# Interface edits in a minibinder against ferredoxin

The target is ferredoxin: MHPCLTCGACCTQYRVAFHWMESDEFTAGGVPAALTERLDAHRLCMQGTYAPPVRCTALDAEIGVYSRCSIHPNRPSVCREVDASWEFGAASSQCDRARVAHGLPPLTAADWRWRDPAGNDDDRPDDNGNSPSSPPAPPVAA

The starting minibinder is: RREKIRKRVKEHYKESKKLLRKKTKDKDLFNFLDNLFESAKNDREIIIAELILYIIFKKIMGLQ

Computed backbone of the complex, before any changes:
């Protein structure tokens, strides 16, 4: 299964800052402005991520057990661009450090083998590097 | 609407300029930025000007 469905660690470790034009006050389908706060002349940040202790207000999770972003289709670009460690062949120090902060082992290449046709867990949906959201995955390739 | 975006962008520019003046005294930079915003004729050009300013703001403030 997609490892991020049972993680949530990175949404508790880093400021989520993005340009104000990404909000739904400017862009249709943008980041819900009600879940943001002003950071400076150009940027908003997700509520809960401005300063430690960090927890994004959109995170619906028990860290290491289940994780869901309540605004997954409308995430800031910085969240859409994040790859998990070894998801696409490279370690991510951000992903690794966030997991370790919660006592979780860093992800390894083996954690992504469920995407292989030949013997992984069958509950994984698509794999475009997005953080998981909400309902169970669509049919797996098995 | 479009007039709302132009007004918002110019308010953000004014505020941004105050912060930048604390970090740099480069008059050529501020003249460039003033001309960039003054010459923008439509919403697309205003948005481009704002994005250019944002890139410059990040560099001068040492932000990612």
């Amino acid at each position: 299964m997609h490892p991020c469905l049972t993680c949530g660690a990175c949404c508790t470790q880093y400021r989520v800052a993005f340009h104000w034009m990404e909000s739904d006050e400017f862009t249709a389908g943008g980041v819900p402005a009600a879940l943001t706060e002003r950071l400076d002349a150009h940027r908003l940040c997700m509520q809960g991520t401005y300063a430690p202790p960090v927890r994004c207000t959109a995170l619906d999770a028990e860290i290491g057990v289940y994780s869901r972003c309540s605004i997954h289709p409308n995430r800031p670009s910085v969240c859409r661009e994040v790859d998990a460690s070894w998801e696409f062949g490279a370690a991510s120090s951000q992903c690794d450090r966030a997991r370790v902060a919660h006592g979780l082992p860093p992800l390894t290449a083996a954690d992504w083998r469920w995407r292989d046709p030949a013997g992984n867990d069958d509950d994984r949906p698509d794999d475009n590097g997005n953080s998981p959201s909400s309902p169970p995955a669509p049919p797996v390739a098995a | 609407r479009r007039e709302k975006i132009r007004k918002r962008v110019k308010e953000h520019y004014k505020e941004s300029k105050k912060l930048l003046r604390k970090k740099t005294k480069d008059k050529d930079l501020f003249n460039f930025l003033d001309n960039l915003f003054e010459s923008a004729k439509n919403d697309r050009e205003i948005i481009i000007a704002e994005l250019i300013l944002y890139i410059i703001f990040k560099k001068i403030m040492g932000l990612q």

All structures and effects on binding described here are inferred by computation, not observed in experiments.

## The binder's contact helices and tail

The first candidate combines L51M, in helix 3, with L63I, in the C-terminal tail. L51 only grazes target H19 and M21, and L63 only grazes target D40 and R43. Versus the starting design, this variant is probably the stronger binder. M51 now rests against target H19 and I63 against target R43, suggesting that the reshaped hydrophobic side chains fit more closely. Their contributions cannot be separated, and both enter the running best.

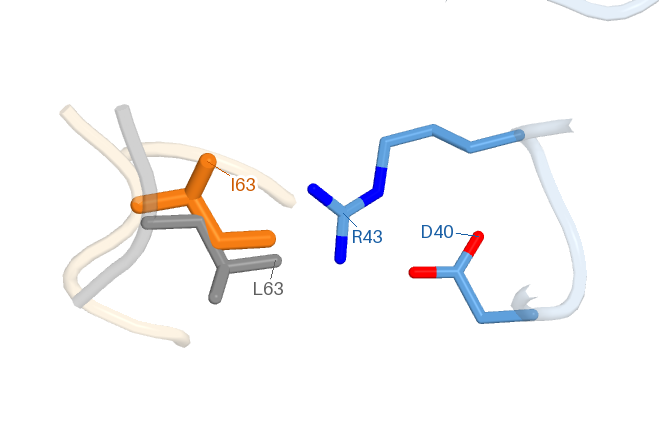
L63I near target D40 and R43, with the old side chain gray, the new one orange and target residues blue. Throughout, dashed lines are the polar contacts of just the one model drawn; some don't hold up in repeat predictions, and the text doesn't count them.

The next candidate carries V9L and H12Y in helix 1 and L53M in helix 3. V9 and H12 touch target W20, H12 hydrogen-bonds to the backbone of target A41, and L53 touches target H42. Predicted affinity after these edits is reduced, so they are dropped. L9 has no lasting target contact, M53 stays on H42, and Y12 lies against target W20 and R38 without the backbone bond. The larger helix 1 side chains may fit poorly around W20.

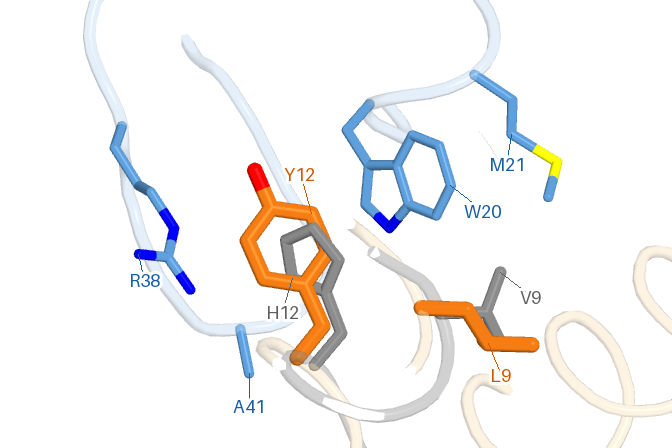
H12Y and V9L with target W20, M21, R38 and A41.

L53I and F57Y alter neighboring turns of helix 3, where L53 meets target H42 and F57 meets target D40 and H42. According to the prediction, the pair makes the binder about as good at holding the target as before, and the running best stands. Y57 keeps both contacts and adds a hydrogen bond to D40, while I53 only brushes H42. A gain and a loss may cancel, or neither may matter much.

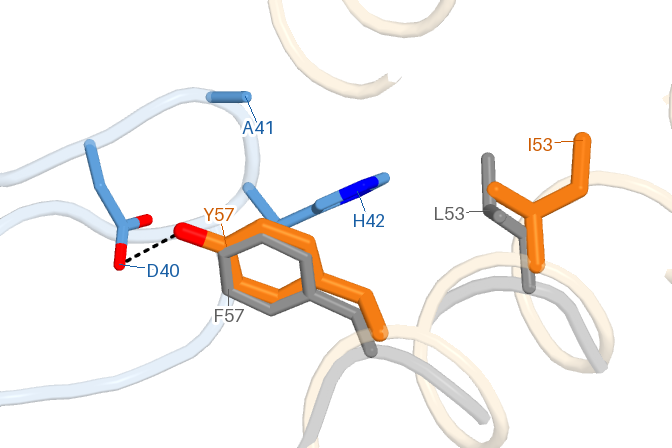
F57Y and L53I with target D40, A41 and H42.

## Around target H19, W20 and H42

Y54Q, in helix 3, is paired with I63R. Y54 lies against target H19, H42 and R43, and I63 also touches R43. Versus the running best, this variant is probably a much weaker binder, and it is set aside. It cannot be placed reliably on the target, so its contacts are unknown. Losing a broad aromatic surface could be responsible, as could bringing a positive charge near R43.

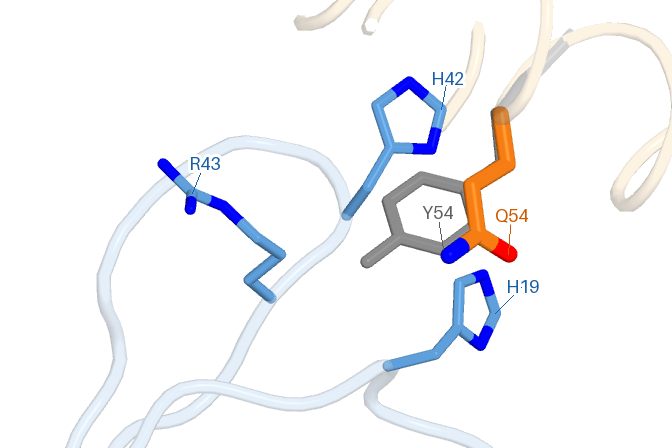
Y54Q with target H19, H42 and R43, the variant superimposed on the earlier design's pose.

Another candidate couples Y54Q with L53E, replacing the same ring and the leucine that touches target H42. Computed affinity after these edits is sharply reduced, and neither is kept. Again, no dependable binding arrangement emerges. The shared edit points to a need for Y54 but does not prove it, since a charged glutamate could also be costly at a partly buried position.

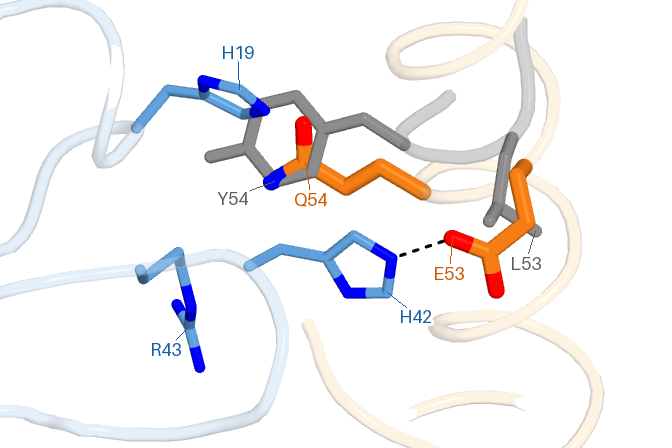
Y54Q and L53E with target H19, H42 and R43.

H12S comes with R44K in helix 3. Binder H12 touches target W20 and bonds to the backbone of target A41, whereas binder R44 has no persistent target contact. According to the prediction, these edits make the binder better at holding the target, and both are carried forward. S12 keeps the backbone bond and adds a hydrogen bond to W20, while K44 stays off the target. A small hydroxyl serving two partners is the likely benefit, though it is not tested alone. Elsewhere, binder K4 gains contact with target F26, and binder R8 loses its salt bridge to target E25 and sits near the like-charged target R38.

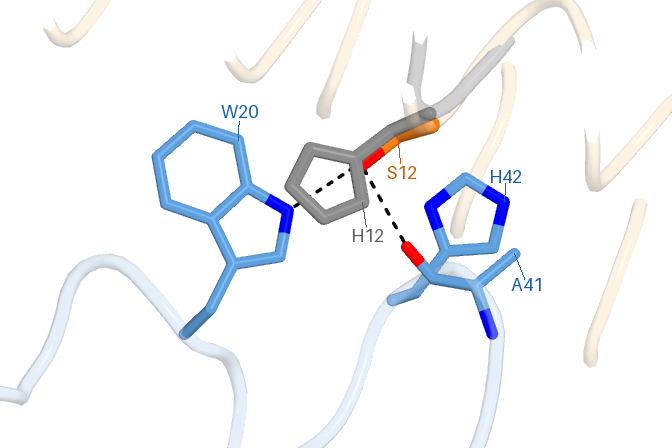
H12S with target W20, A41 and H42.

E50Q and L53A both fall in helix 3. E50 touches target H19 and W20 and hydrogen-bonds to both, as well as to target H42, which L53 also contacts. Versus the running best, this variant is probably far weaker, and it is not retained. Q50 keeps the histidine bonds but loses the one to W20, and A53 scarcely reaches H42. Replacing a carboxylate with an amide removes a charge and an acceptor oxygen, which may weaken this network, while alanine offers less surface than leucine.

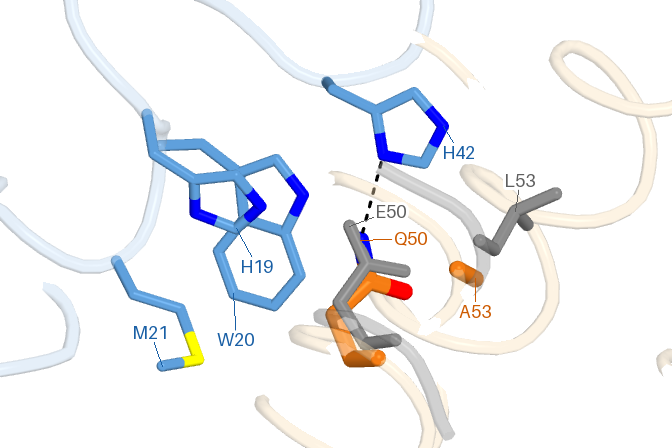
E50Q and L53A with target H19, W20, M21 and H42.

## The binder's ends and the target's D40–R43 stretch

I63Y and Q64Y put two rings in the tail, where I63 touches target R43 and Q64 has no stable partner. Expected affinity after these edits is reduced, so the tail stays as it was. Y63 still meets R43, and Y64 merely skims target P138 and P139. The added bulk appears to gain little, but the contacts do not explain the decline.

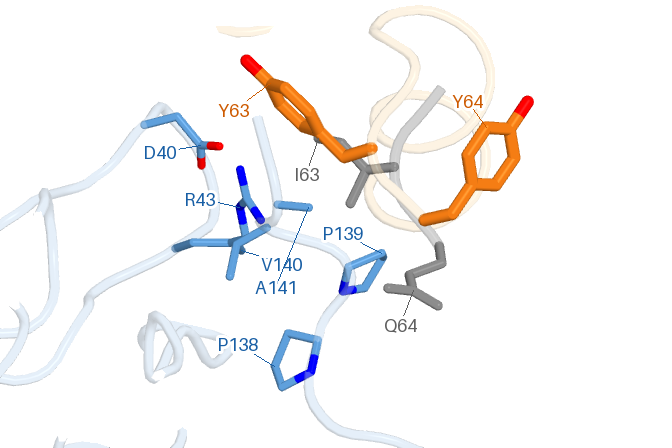
I63Y and Q64Y with target D40, R43 and P138 through A141.

S16K, in helix 1, is tested with I63M. S16 sits against target H42 and hydrogen-bonds to it, and I63 contacts target R43. According to the prediction, the edits make the binder much worse at holding the target, and both are discarded. The variant's position on the target is uncertain. A long, positive lysine plausibly cannot fit where serine does, although a cost from I63M cannot be excluded.

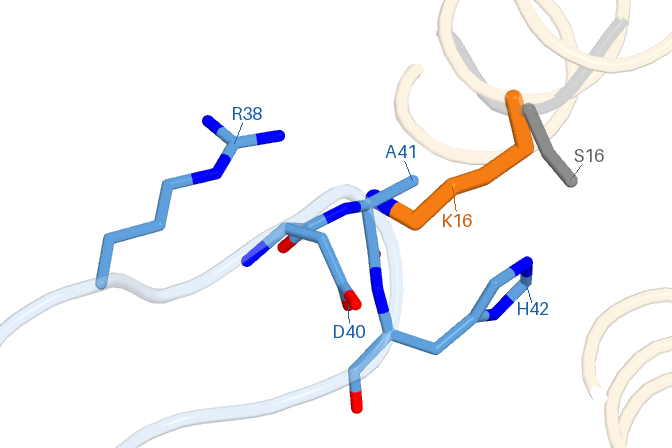
S16K with target R38, D40, A41 and H42, the variant overlaid on the earlier design's pose.

The following candidate joins R1S at the N-terminus, K4R in helix 1 and L53I. R1 and K4 both lean on target F26, and L53 on target H42. Versus the running best, this variant is probably the stronger binder, and all three edits are adopted. S1 no longer engages the target, I53 rests on H42, and R4 keeps the F26 contact while hydrogen-bonding to the backbone of target E25. Arginine's reach and extra hydrogen-bond donors offer a plausible explanation, but the other edits may contribute.

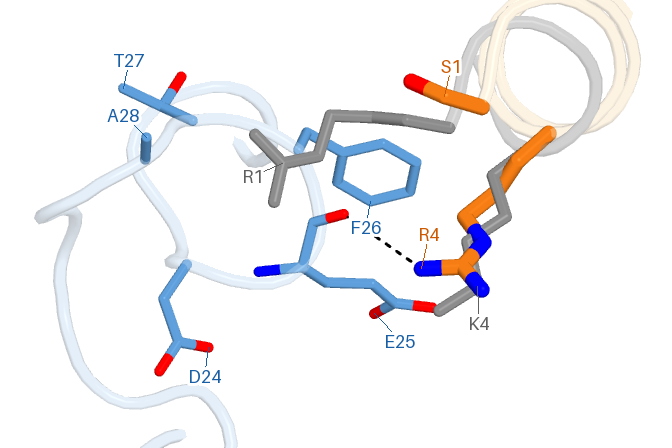
K4R and R1S with target D24, E25, F26, T27 and A28.

F57M is combined with Q64Y. The F57 ring spans target D40 and H42, while Q64 makes no regular contact. Modelled affinity after these edits is greatly reduced, leaving the running best in place. M57 touches only H42, Y64 finds no steady partner, and binder S16 loses its close packing with H42. A flexible methionine probably cannot replace the flat ring, although Q64Y has now appeared in two candidates predicted to be weaker.

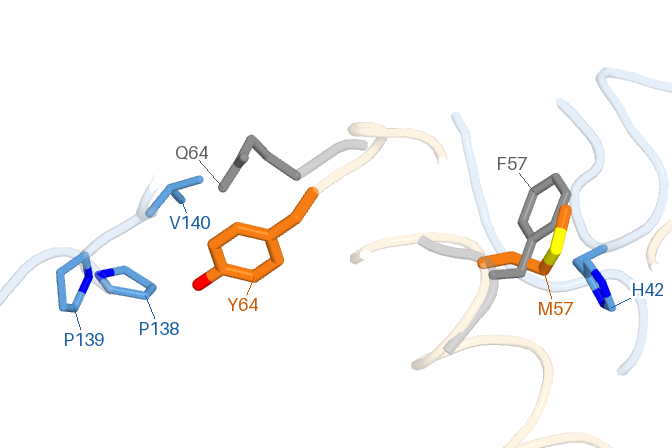
F57M and Q64Y with target H42, P138, P139 and V140, the old binder superimposed on the new pose.

S16A, E45D and F57Y are made together. S16 hydrogen-bonds to target H42, E45 in helix 3 has no lasting target contact, and F57 touches target D40 and H42. According to the prediction, this set makes the binder far worse at holding the target, and none of it is kept. A16 touches H42 without the bond, D45 remains unengaged, Y57 contacts only H42, and binder R4 loses its packing against target F26. Because Y57 was tolerated alongside I53 earlier, the missing serine hydroxyl is the leading suspect, though the lost D40 contact may also count.

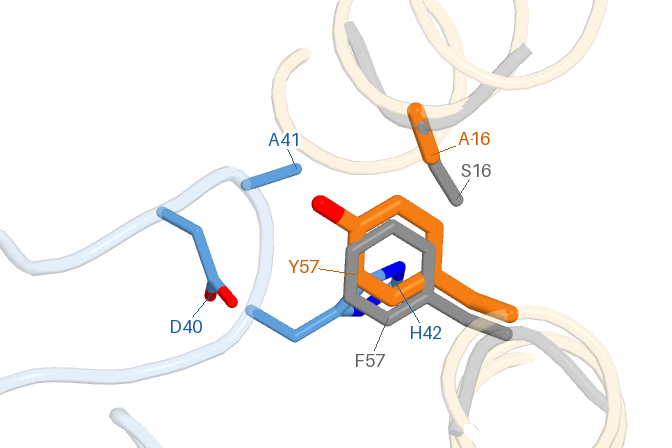
F57Y and S16A with target D40, A41 and H42.

E15A, in helix 1, accompanies I63T. E15 lies against target A41 and I63 against target R43. Versus the running best, this variant is probably the weaker binder, and it is passed over. A15 preserves the A41 contact, but T63 hardly reaches R43. The shorter, more polar threonine may cover that arginine less well, and removing a negative charge from helix 1 may lessen attraction to target R38.

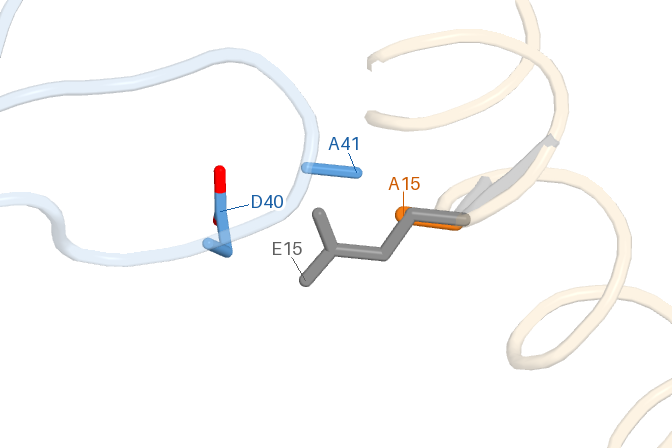
E15A with target D40 and A41.

## Target F26 and the H19–M21 stretch

I5N and Y54N place asparagine in helices 1 and 3. I5 touches target F26, and Y54 touches target H19, H42 and R43. Predicted affinity after these edits is greatly reduced, and they are rejected. No trustworthy placement is available to show new contacts. Both edits trade packing surface for a small polar group, a likely cause. Every candidate lacking Y54 has fared much worse, though always with a second edit present.

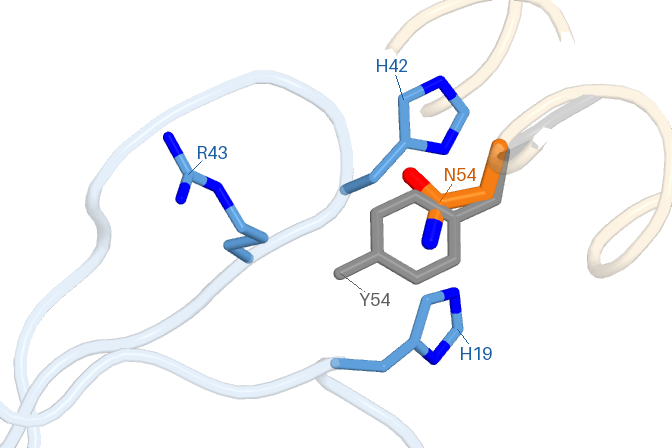
Y54N with target H19, H42 and R43, the variant aligned to the earlier design's pose.

E50S, M51H and F57D alter the contact face of helix 3. E50 bonds to target H19, W20 and H42, M51 touches target H19 and M21, and F57 touches target D40 and H42. According to the prediction, the edits make the binder much worse at holding the target, so the running best is unchanged. The bound geometry is too uncertain to interpret. S50 is probably too short for the glutamate's network, H51 is more polar than methionine, and D57 may repel target D40.

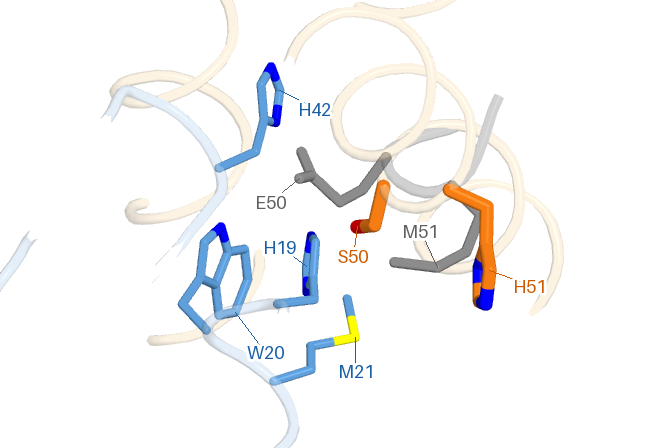
E50S and M51H with target H19, W20, M21 and H42, the variant overlaid on the earlier design's pose.

I5Y is paired with E50Q. I5 contacts target F26, while E50 bonds to target H19, W20 and H42 and also touches target M21. Versus the running best, this variant is probably the weaker binder, and it is not adopted. Y5 spreads across W20, M21 and F26, but Q50 loses the hydrogen bonds and only grazes W20 and M21. Binder R4 gains a salt bridge to target E25, binder S12 settles against W20, and binder I47 leaves M21. The added contacts apparently do not make up for the glutamate's network.

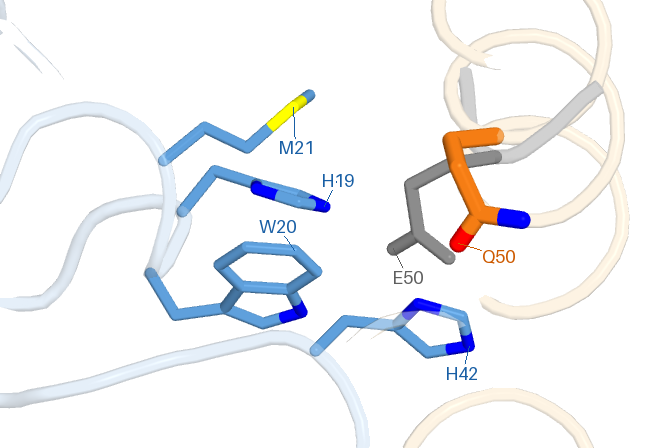
E50Q with target H19, W20, M21 and H42.

## The whole interface

The best design overall carries R1S, K4R, H12S, R44K, L51M, L53I and L63I. It is predicted to bind far better than the starting design, and its interface is modelled with confidence.

Its sequence is: SRERIRKRVKESYKESKKLLRKKTKDKDLFNFLDNLFESAKNDKEIIIAEMIIYIIFKKIMGIQ

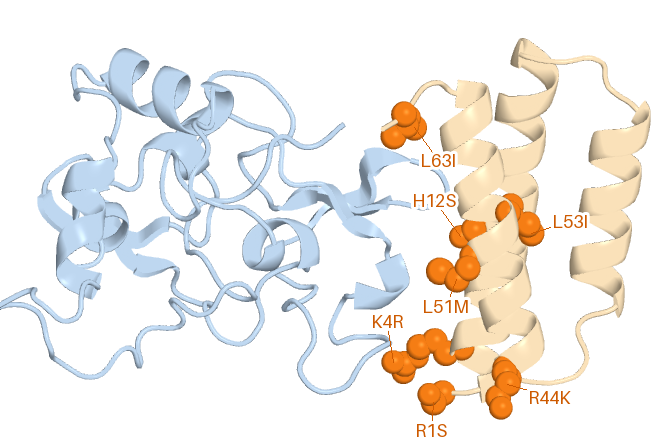
The final complex, with the target pale blue, the binder pale orange and side chains that differ from the start as orange spheres.

The predictions favor a binder that surrounds target H19, W20 and H42 with hydrogen bonds and close packing, although each positional preference is inferred from grouped edits. On helix 3, they favor glutamate at 50 to bond to all three, and aromatic rings at 54 and 57 to cover target H19, D40, H42 and R43. Hydrophobic side chains support these: I47 and M51 against target M21, isoleucine or leucine at 53 against H42, and I63 in the tail against R43.

On helix 1, the predictions favor small hydroxyl side chains, with S12 bonding to target W20 and the A41 backbone, and S16 to H42. Binder R4, I5, R8 and V9 together cover target F26 and W20, with R4 also bonding to the backbone of target E25. Binder E11 forms a salt bridge with target R38, and binder E15 rests on A41.

The predictions disfavor candidates that neutralize or shorten binder E50, remove the ring at 54 or 57, replace S16, enlarge positions 9 and 12 together, or load the tail with tyrosines. They likewise argue against charged or small polar side chains at the hydrophobic positions 5, 53 and 63.